Q: How can a small helical protein grip a surface that mixes charges and histidines with only modest nonpolar patches? The target is a PPC domain-containing protein from Micromonosporaceae, and the binder has 82 residues.

Target sequence: MRLITVNRGDEVLDIIQAAVTTTGTVAGVITLIGAVEHATISVMREDDAHTDLIRSYDQPFELTGTGEVVDGRVHVHVTLAGEDVVVAGHLHRAVVGDFFVRAYLTPLTE

Starting binder: QKLSKEELKKIAIRILRLAVRIYRSYYDYLYENREDEDHPDAYGSEYYEFRYDFSKFILAFIKILNKRGLNISFSDVYSDNN

A model of the two together, with the target as the first chain:
């Protein structure tokens, strides 16, 4: 298991993907905890699971997430808790503000 | 030939950091315009493939430079050290 720390000013998925690519990890499980801002997520349309609805938020959030590495690609789902809103979905972008995000990567090996 | 390995490393990191800034700007543009597109999303989404492809592109340059002894890491390139 490897700890990946995302620091102030960094984009969460860029840092995690870079670490995955550097280590040559092809398959794995990711658990995330931290705080972010400038977040973009997607959800499925109510009437069409194959269509993404994109939502962006410019505020601080507590972040909890679970992800995986499939064929070297990082995919993460999150719950973002803000002052008056809780949103959840497929993570597309999030920037660390005042705190950090910690991602715990567990590679799946044969 | 007159430049030290440390001077070459600094120049290389500056160039790679510029590439990352351009990538992030273009990536943000794609996401800001995504709401106007009918987009089937699976693991093969062009946005996820682009992040993966860009990371592989950067790794390839880091490997070449490190064969010449520059000892560059992803954090030197991707992290904001300000």
């Amino acid at each position: 298991m490897r700890l990946i720390t995302v620091n102030r000013g960094d984009e969460v998925l860029d840092i995690i993907q870079a670490a995955v690519t550097t280590t040559g990890t092809v398959a794995g499980v990711i658990t995330l905890i931290g705080a972010v801002e400038h977040a973009t997520i997607s959800v499925m349309r109510e009437d069409d699971a194959h269509t993404d609805l994109i939502r962006s938020y410019d505020q601080p959030f507590e972040l909890t997430g679970t992800g995986e590495v499939v064929d070297g690609r990082v995919h993460v789902h999150v719950t973002l808790a803000g002052e008056d809103v809780v949103v959840a979905g497929h993570l597309h972008r999030a920037v660390v503000g005042d705190f950090f995000v910690r991602a715990y990567l567990t590679p799946l090996t044969e | 030939q007159k430049l030290s390995k440390e001077e070459l490393k600094k120049i290389a990191i500056r160039i790679l950091r510029l590439a990352v800034r351009i990538y992030r700007s273009y990536y943000d543009y794609l996401y800001e315009n995504r709401e106007d597109e009918d987009h089937p999303d699976a693991y093969g989404s062009e946005y996820y493939e682009f992040r993966y492809d860009f990371s592989k592109f950067i790794l390839a340059f880091i490997k070449i430079l490190n064969k010449r002894g520059l000892n560059i890491s992803f954090s030197d390139v991707y992290s904001d050290n300000n």

A: It has to pair with polar groups that water already satisfies, while fitting against both a helix and neighboring strands. Every structure and outcome here is computed, not measured. Each step is compared with the current lead, initially the starting binder.

Q: What happens with R24Q in helix 1, S55P in helix 2 and S79H in the tail?

A: Together they are predicted to be strongly deleterious. In the lead, R24 forms a salt bridge with target D14, while S55 and S79 hydrogen-bond to target T21 and D10. The variant has no reliable placement. Lost charge pairing and a helix-distorting proline are plausible causes.

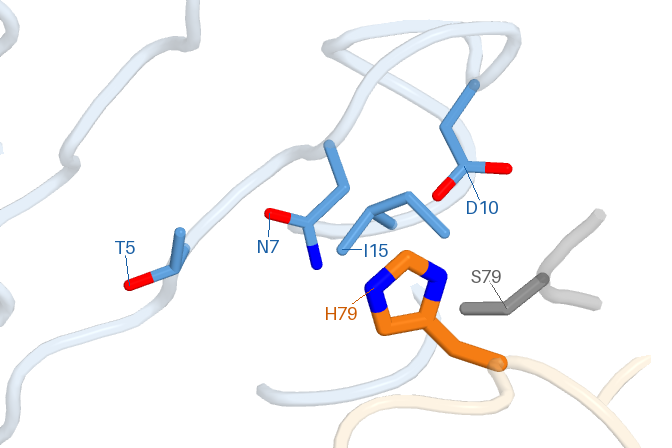
S79H is shown near target D10 and I15, with the old side chain gray, the new one orange and target residues blue. Throughout, dashed lines are the polar contacts of just the one model drawn; the text counts only contacts that most of the models share.

Q: And Y31R in helix 1 with Y52I in helix 2?

A: This pair is computed to be unfavorable. Y31 hydrogen-bonds to target H92, and Y52 lies against target Q17, G72 and R73. The new binding mode is uncertain, but neither replacement offers a flat ring.

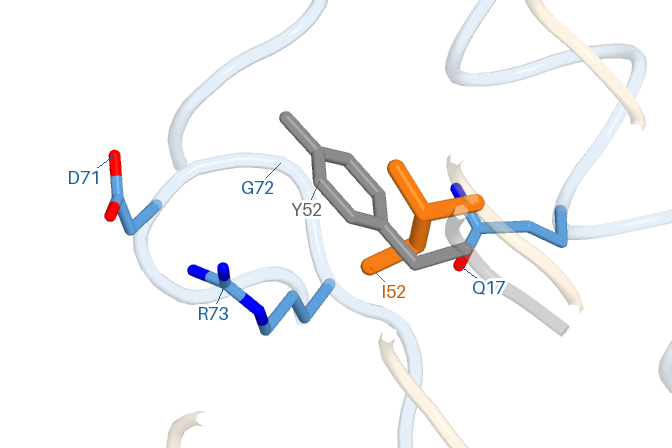
Y52I is shown with target Q17, G72 and R73.

Q: What about E49Y and R51W, both in helix 2?

A: They are predicted to weaken binding greatly. E49 pairs with target R73 and R51 with target D14. Bulky, uncharged rings cannot form those salt bridges, which may be why no convincing complex emerges.

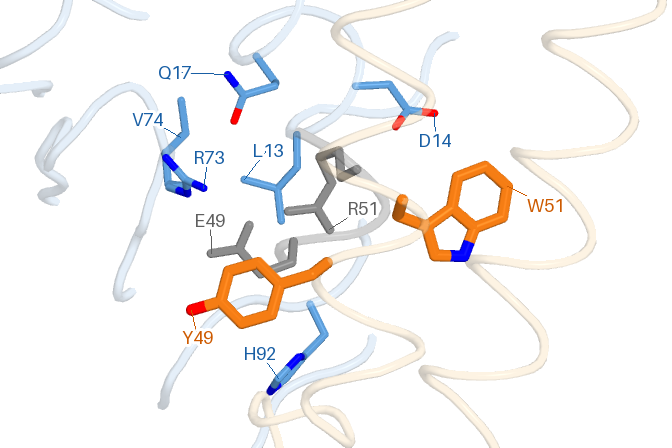
R51W and E49Y are overlaid on the earlier pose, near target D14 and R73.

Q: How does D28Q in helix 1 fare with Y78F in helix 3?

A: The step is predicted to be deleterious. D28 pairs with target R93, and Y78 rests against target D14 and A18. The swaps remove a charge and a hydroxyl, but the pose is too uncertain to say which matters.

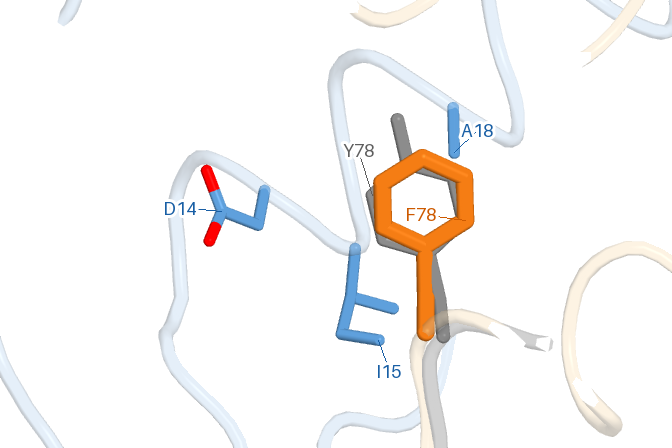
Y78F is shown with target D14, I15 and A18.

Q: Suppose D41T, in the loop after helix 1, joins S55G and L59Y in helix 2?

A: That is computed to be highly unfavorable. D41 sits near the like-charged target D52, while S55 and L59 meet target T21. The variant cannot be placed reliably; glycine may loosen the helix, and tyrosine may crowd the threonine.

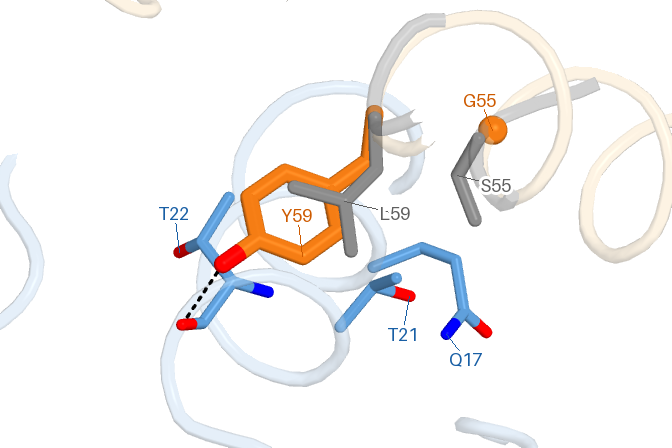
L59Y and S55G are shown with target Q17, T21 and T22.

Q: What of the loop swaps E35T and D41Y?

A: They are predicted to be neutral, so the lead stays. Position 35 has no lasting contact either way. Y41 removes a negative charge near target D52 and touches target H92, without an evident net gain.

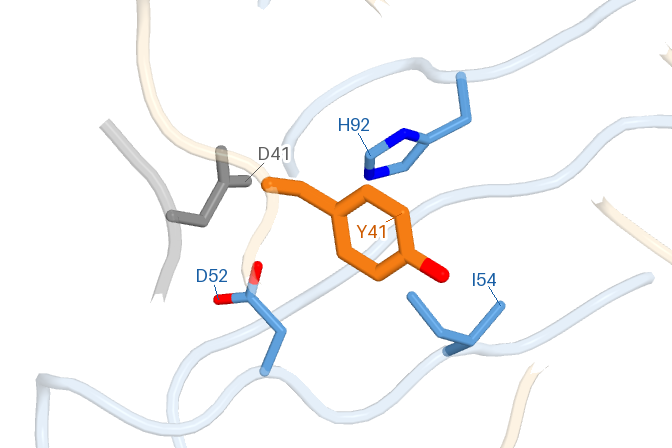
D41Y is shown with target D52, I54 and H92.

Q: And Y31F with F74Y, in helices 1 and 3?

A: These are predicted to be beneficial, and both enter the current lead. F31 gives up the hydrogen bond to target H92 but keeps touching it and adds target T40 and I54. Y74 extends from target A18 to A19 and T22. Binder S55 and L59 also gain contacts, though R34 loses its salt bridge to target D52. Broader packing probably outweighs the polar losses, but neither swap can be credited alone.

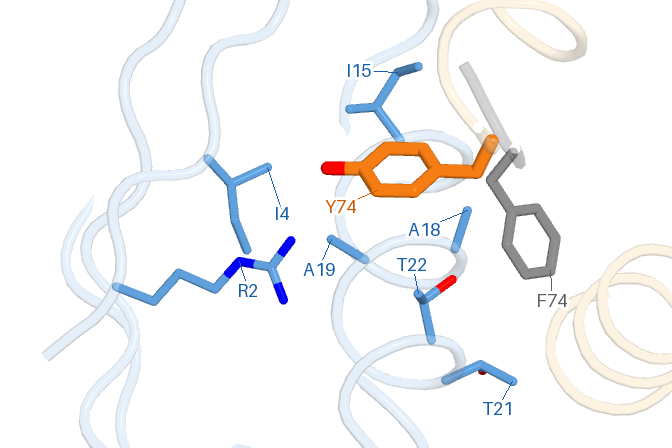
F74Y is shown with target A18, A19 and T22.

Q: What do R24M and D28K do in helix 1?

A: They are predicted to weaken binding sharply. M24 still touches target D14 but cannot form the salt bridge, and K28 puts a positive charge beside target R93, where aspartate supplied a negative one. Charge complementarity appears important here.

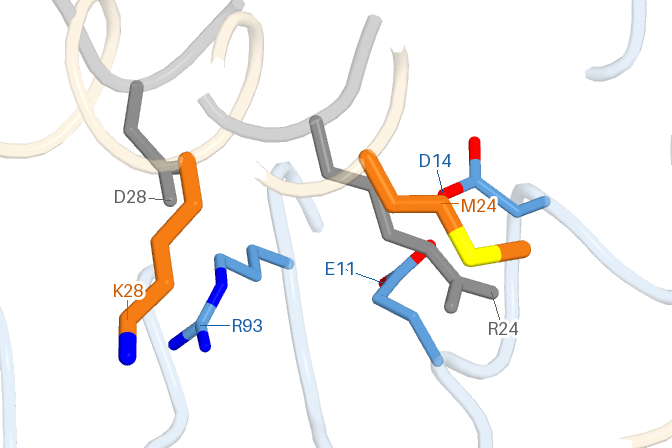
R24M and D28K are shown with target E11, D14 and R93.

Q: How about R24N and Y74H, with R34W in the loop?

A: The combination is computed to be unfavorable. N24 trades the salt bridge for hydrogen bonds to target D14 and R93. W34 touches target I54 as arginine did, while H74 keeps target A18 but loses A19 and T22. New contacts from binder Y27 and Y47 apparently fail to compensate.

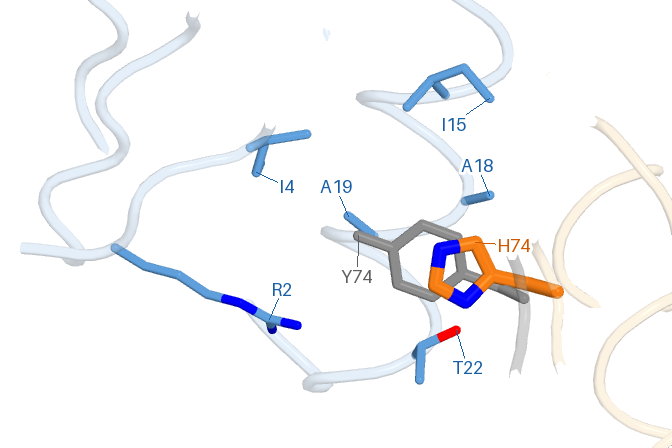
Y74H is shown with target A18, A19 and T22.

Q: What follows from Y23L and D28G in helix 1, plus S79A?

A: A heavily deleterious effect is predicted, with no dependable pose. The swaps remove the groups through which Y23 hydrogen-bonds to target D14, D28 pairs with target R93, and S79 originally bonded to target D10. Any of those losses could contribute.

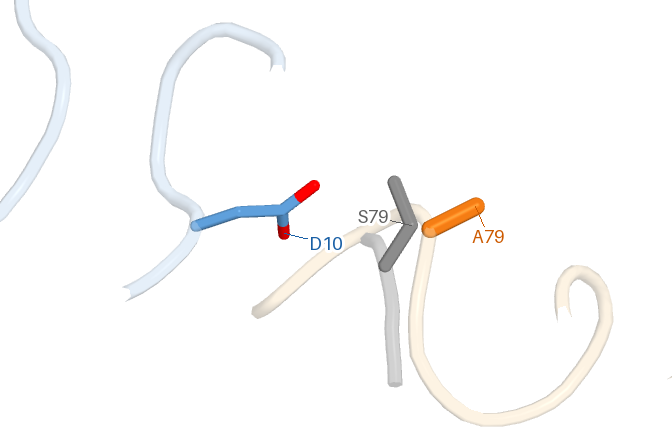
S79A is shown with target D10.

Q: And Y48H, R51Q and L59A, all along helix 2?

A: They are predicted to strengthen binding, and all are carried into the current lead. Y48 contacted target H75, H90 and the L91 backbone; H48 instead lies against target L13 and H92, hydrogen-bonding to the H92 backbone. Q51 keeps target L13 and Q17 but gives up arginine's bonds to D14 and the H92 backbone. A59 retains target T21 and loses T22. Binder Y47 gains a hydrogen bond to target H92, and F31 shifts from target I54 to R93. The smaller side chains may collectively let the helix seat better.

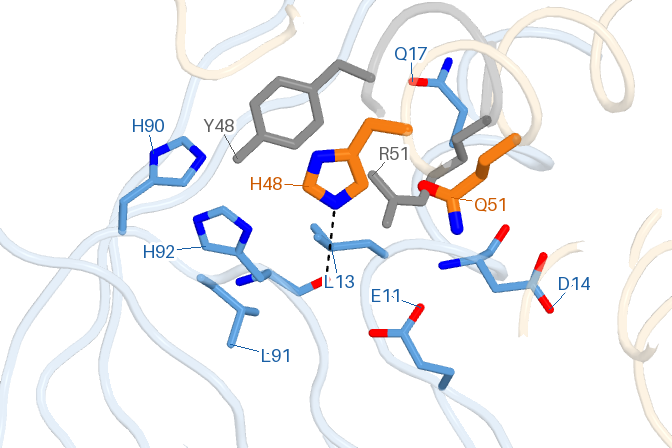
Y48H and R51Q are shown with target L13, D14, Q17 and H92.

Q: What if Q51R restores the arginine, alongside Y52F?

A: That is predicted to be deleterious. R51 regains the salt bridge to target D14, and F52 keeps tyrosine's contacts with target G72 and R73. However, Y47 loses its hydrogen bond to target H92, and H48 leaves target L13. The added salt bridge may come at its neighbors' expense.

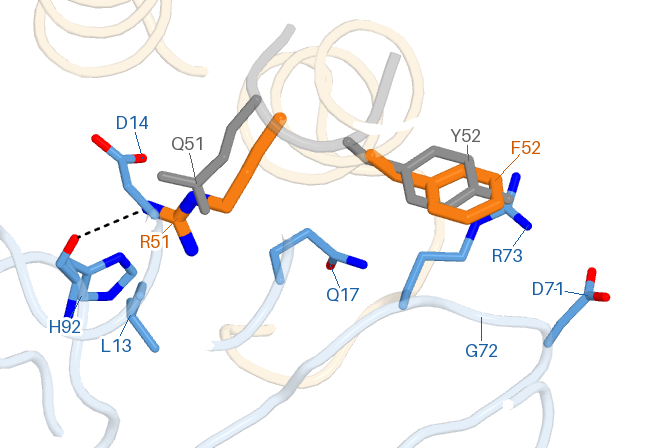
Q51R and Y52F are shown with target D14, Q17, G72 and R73.

Q: How do Y47K and I62L fare in helix 2?

A: They are computed to be very unfavorable. K47 makes no lasting contact where tyrosine bonded to target H92, and H48 loses its bond to that residue's backbone. Position 62 only grazes target T22 either way, so the losses around target H92 are the likelier cause.

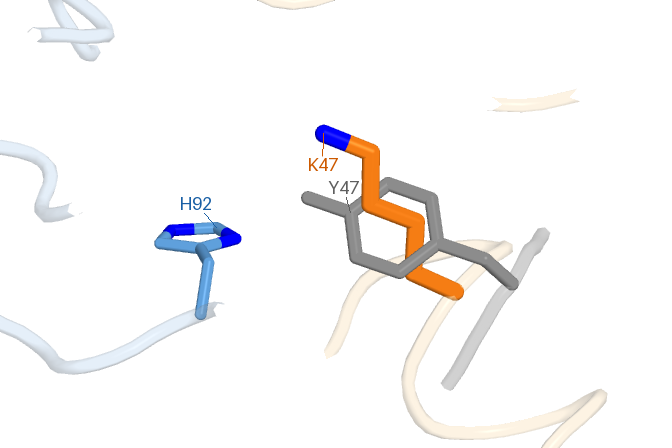
Y47K is shown with target H92.

Q: What about E49D, Q51R and S55A in the same helix?

A: The prediction is that they weaken binding substantially. D49 still pairs with target R73, and R51 touches target L13 and Q17, this time without bridging to D14. A55 stays against target Q17 and T21 but cannot hydrogen-bond to the threonine. H48 also loses target L13 and its bond to the H92 backbone, suggesting a disturbed fit.

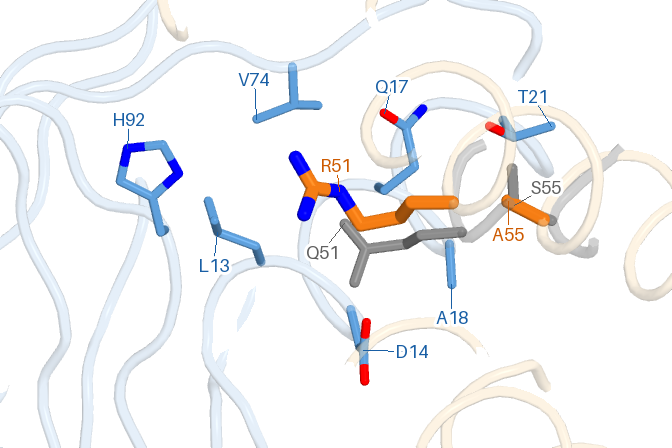
Q51R and S55A are shown with target L13, Q17 and T21.

Q: And D28S, A59E and Y74I, one in each helix?

A: This step is predicted to be markedly deleterious. E59 adds target T22 and I74 adds target A18, but S28 abandons the salt bridge to target R93. H48 again loses target L13 and its bond to the H92 backbone. The extra contacts, including new hydrogen bonds from the binder's loop, seem a poor exchange.

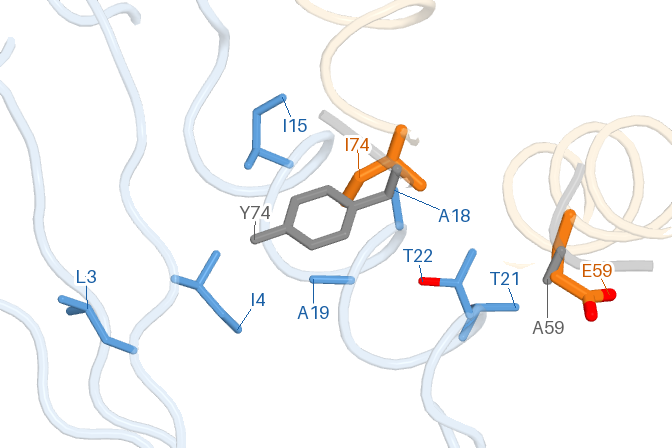
Y74I and A59E are shown with target A18, A19, T21 and T22.

Q: What does F31R do together with A59F?

A: The pair is computed to be strongly unfavorable and yields no trustworthy complex. F31 lies against target T40 and R93, where an arginine could be repelled. Phenylalanine may also be too bulky where A59 meets target T21.

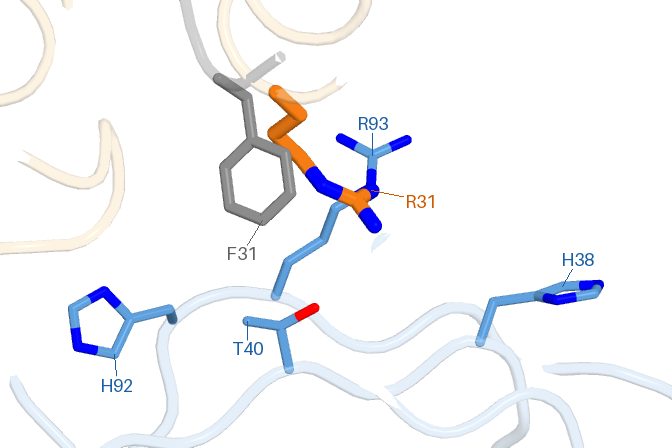
F31R is overlaid on the earlier pose, near target T40, H92 and R93.

Q: How about R34K, A59V and Y74K?

A: They are predicted to weaken binding severely. In the lead, these positions touch target I54, T21 and the A19/T22 patch, respectively. The new arrangement is unresolved, though lysine seems a poor substitute for a ring over that uncharged patch.

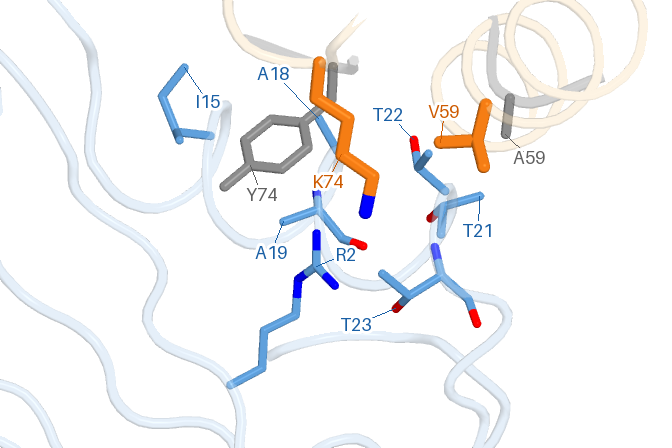
Y74K and A59V are overlaid on the earlier pose, near target A19, T21 and T22.

Q: And Y43S in the loop, with Q51L and Y52E?

A: A large deleterious effect is predicted. Y43 touches target H75, Q51 meets target L13 and Q17, and Y52 covers target G72 and R73. No reliable pose remains, perhaps because aromatic surface and a polar amide are lost together.

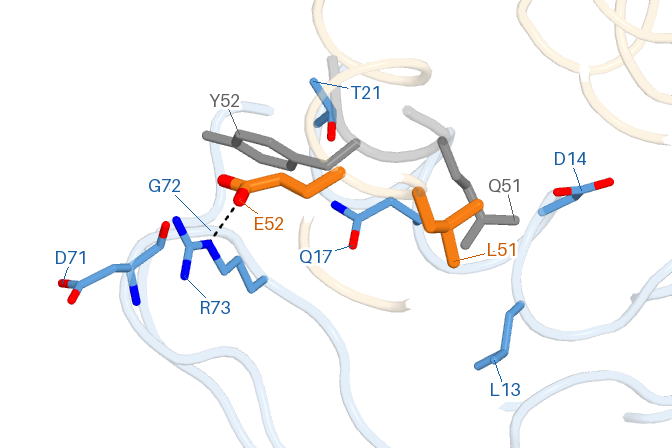
Y52E and Q51L are shown with target L13, Q17, G72 and R73.

Q: What happens with Y47H, S55Y and Y74M?

A: They are computed to be highly unfavorable, leaving the docking uncertain. The swaps replace Y47's hydroxyl at target H92 and Y74's ring at target A19 and T22. Tyrosine may also overfill the space where S55 bonds to target T21.

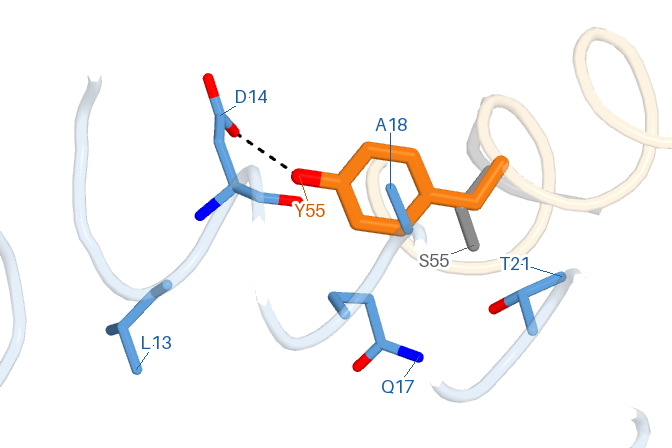
S55Y is shown with target Q17, A18 and T21.

Q: Which design comes out best?

A: The one carrying Y31F, Y48H, R51Q, L59A and F74Y. It is predicted to bind far better than the start, with a confidently modelled interface.

Final binder: QKLSKEELKKIAIRILRLAVRIYRSYYDYLFENREDEDHPDAYGSEYHEFQYDFSKFIAAFIKILNKRGLNISYSDVYSDNN

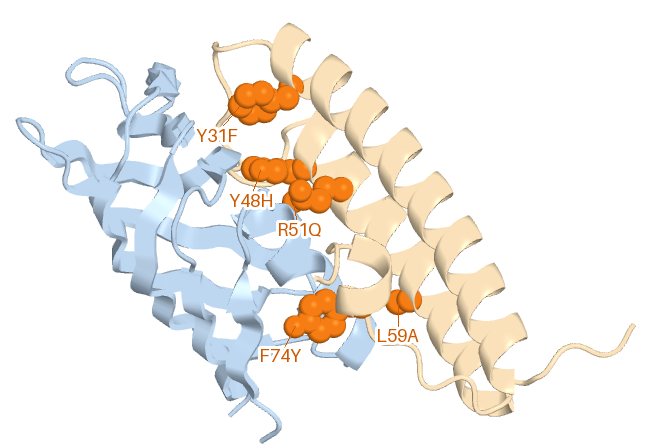
The final complex shows the target in pale blue, the binder in pale orange and the changed side chains as orange spheres.

Q: So what does this target want from a binder?

A: The predictions favor matched charges: R24 for target D14, D28 for target R93 and E49 for target R73, with Y23 also hydrogen-bonding to target D14. They favor Y47 and H48 as hydrogen-bonding partners for target H92, with neutral Q51 beside target L13 and Q17. Small side chains, S55 and A59, suit target T21. Aromatic rings supply the surrounding packing: F31 at target T40 and R93, Y43 at target H75, Y52 at target G72 and R73, and Y74 and Y78 along the target helix.

Because the swaps come in groups, these individual preferences remain inferences. The predictions argue against positive charge facing target R93, bulk near target T21, proline or glycine within the contacting helices, and new contacts gained at the cost of the hydrogen bonds to target H92.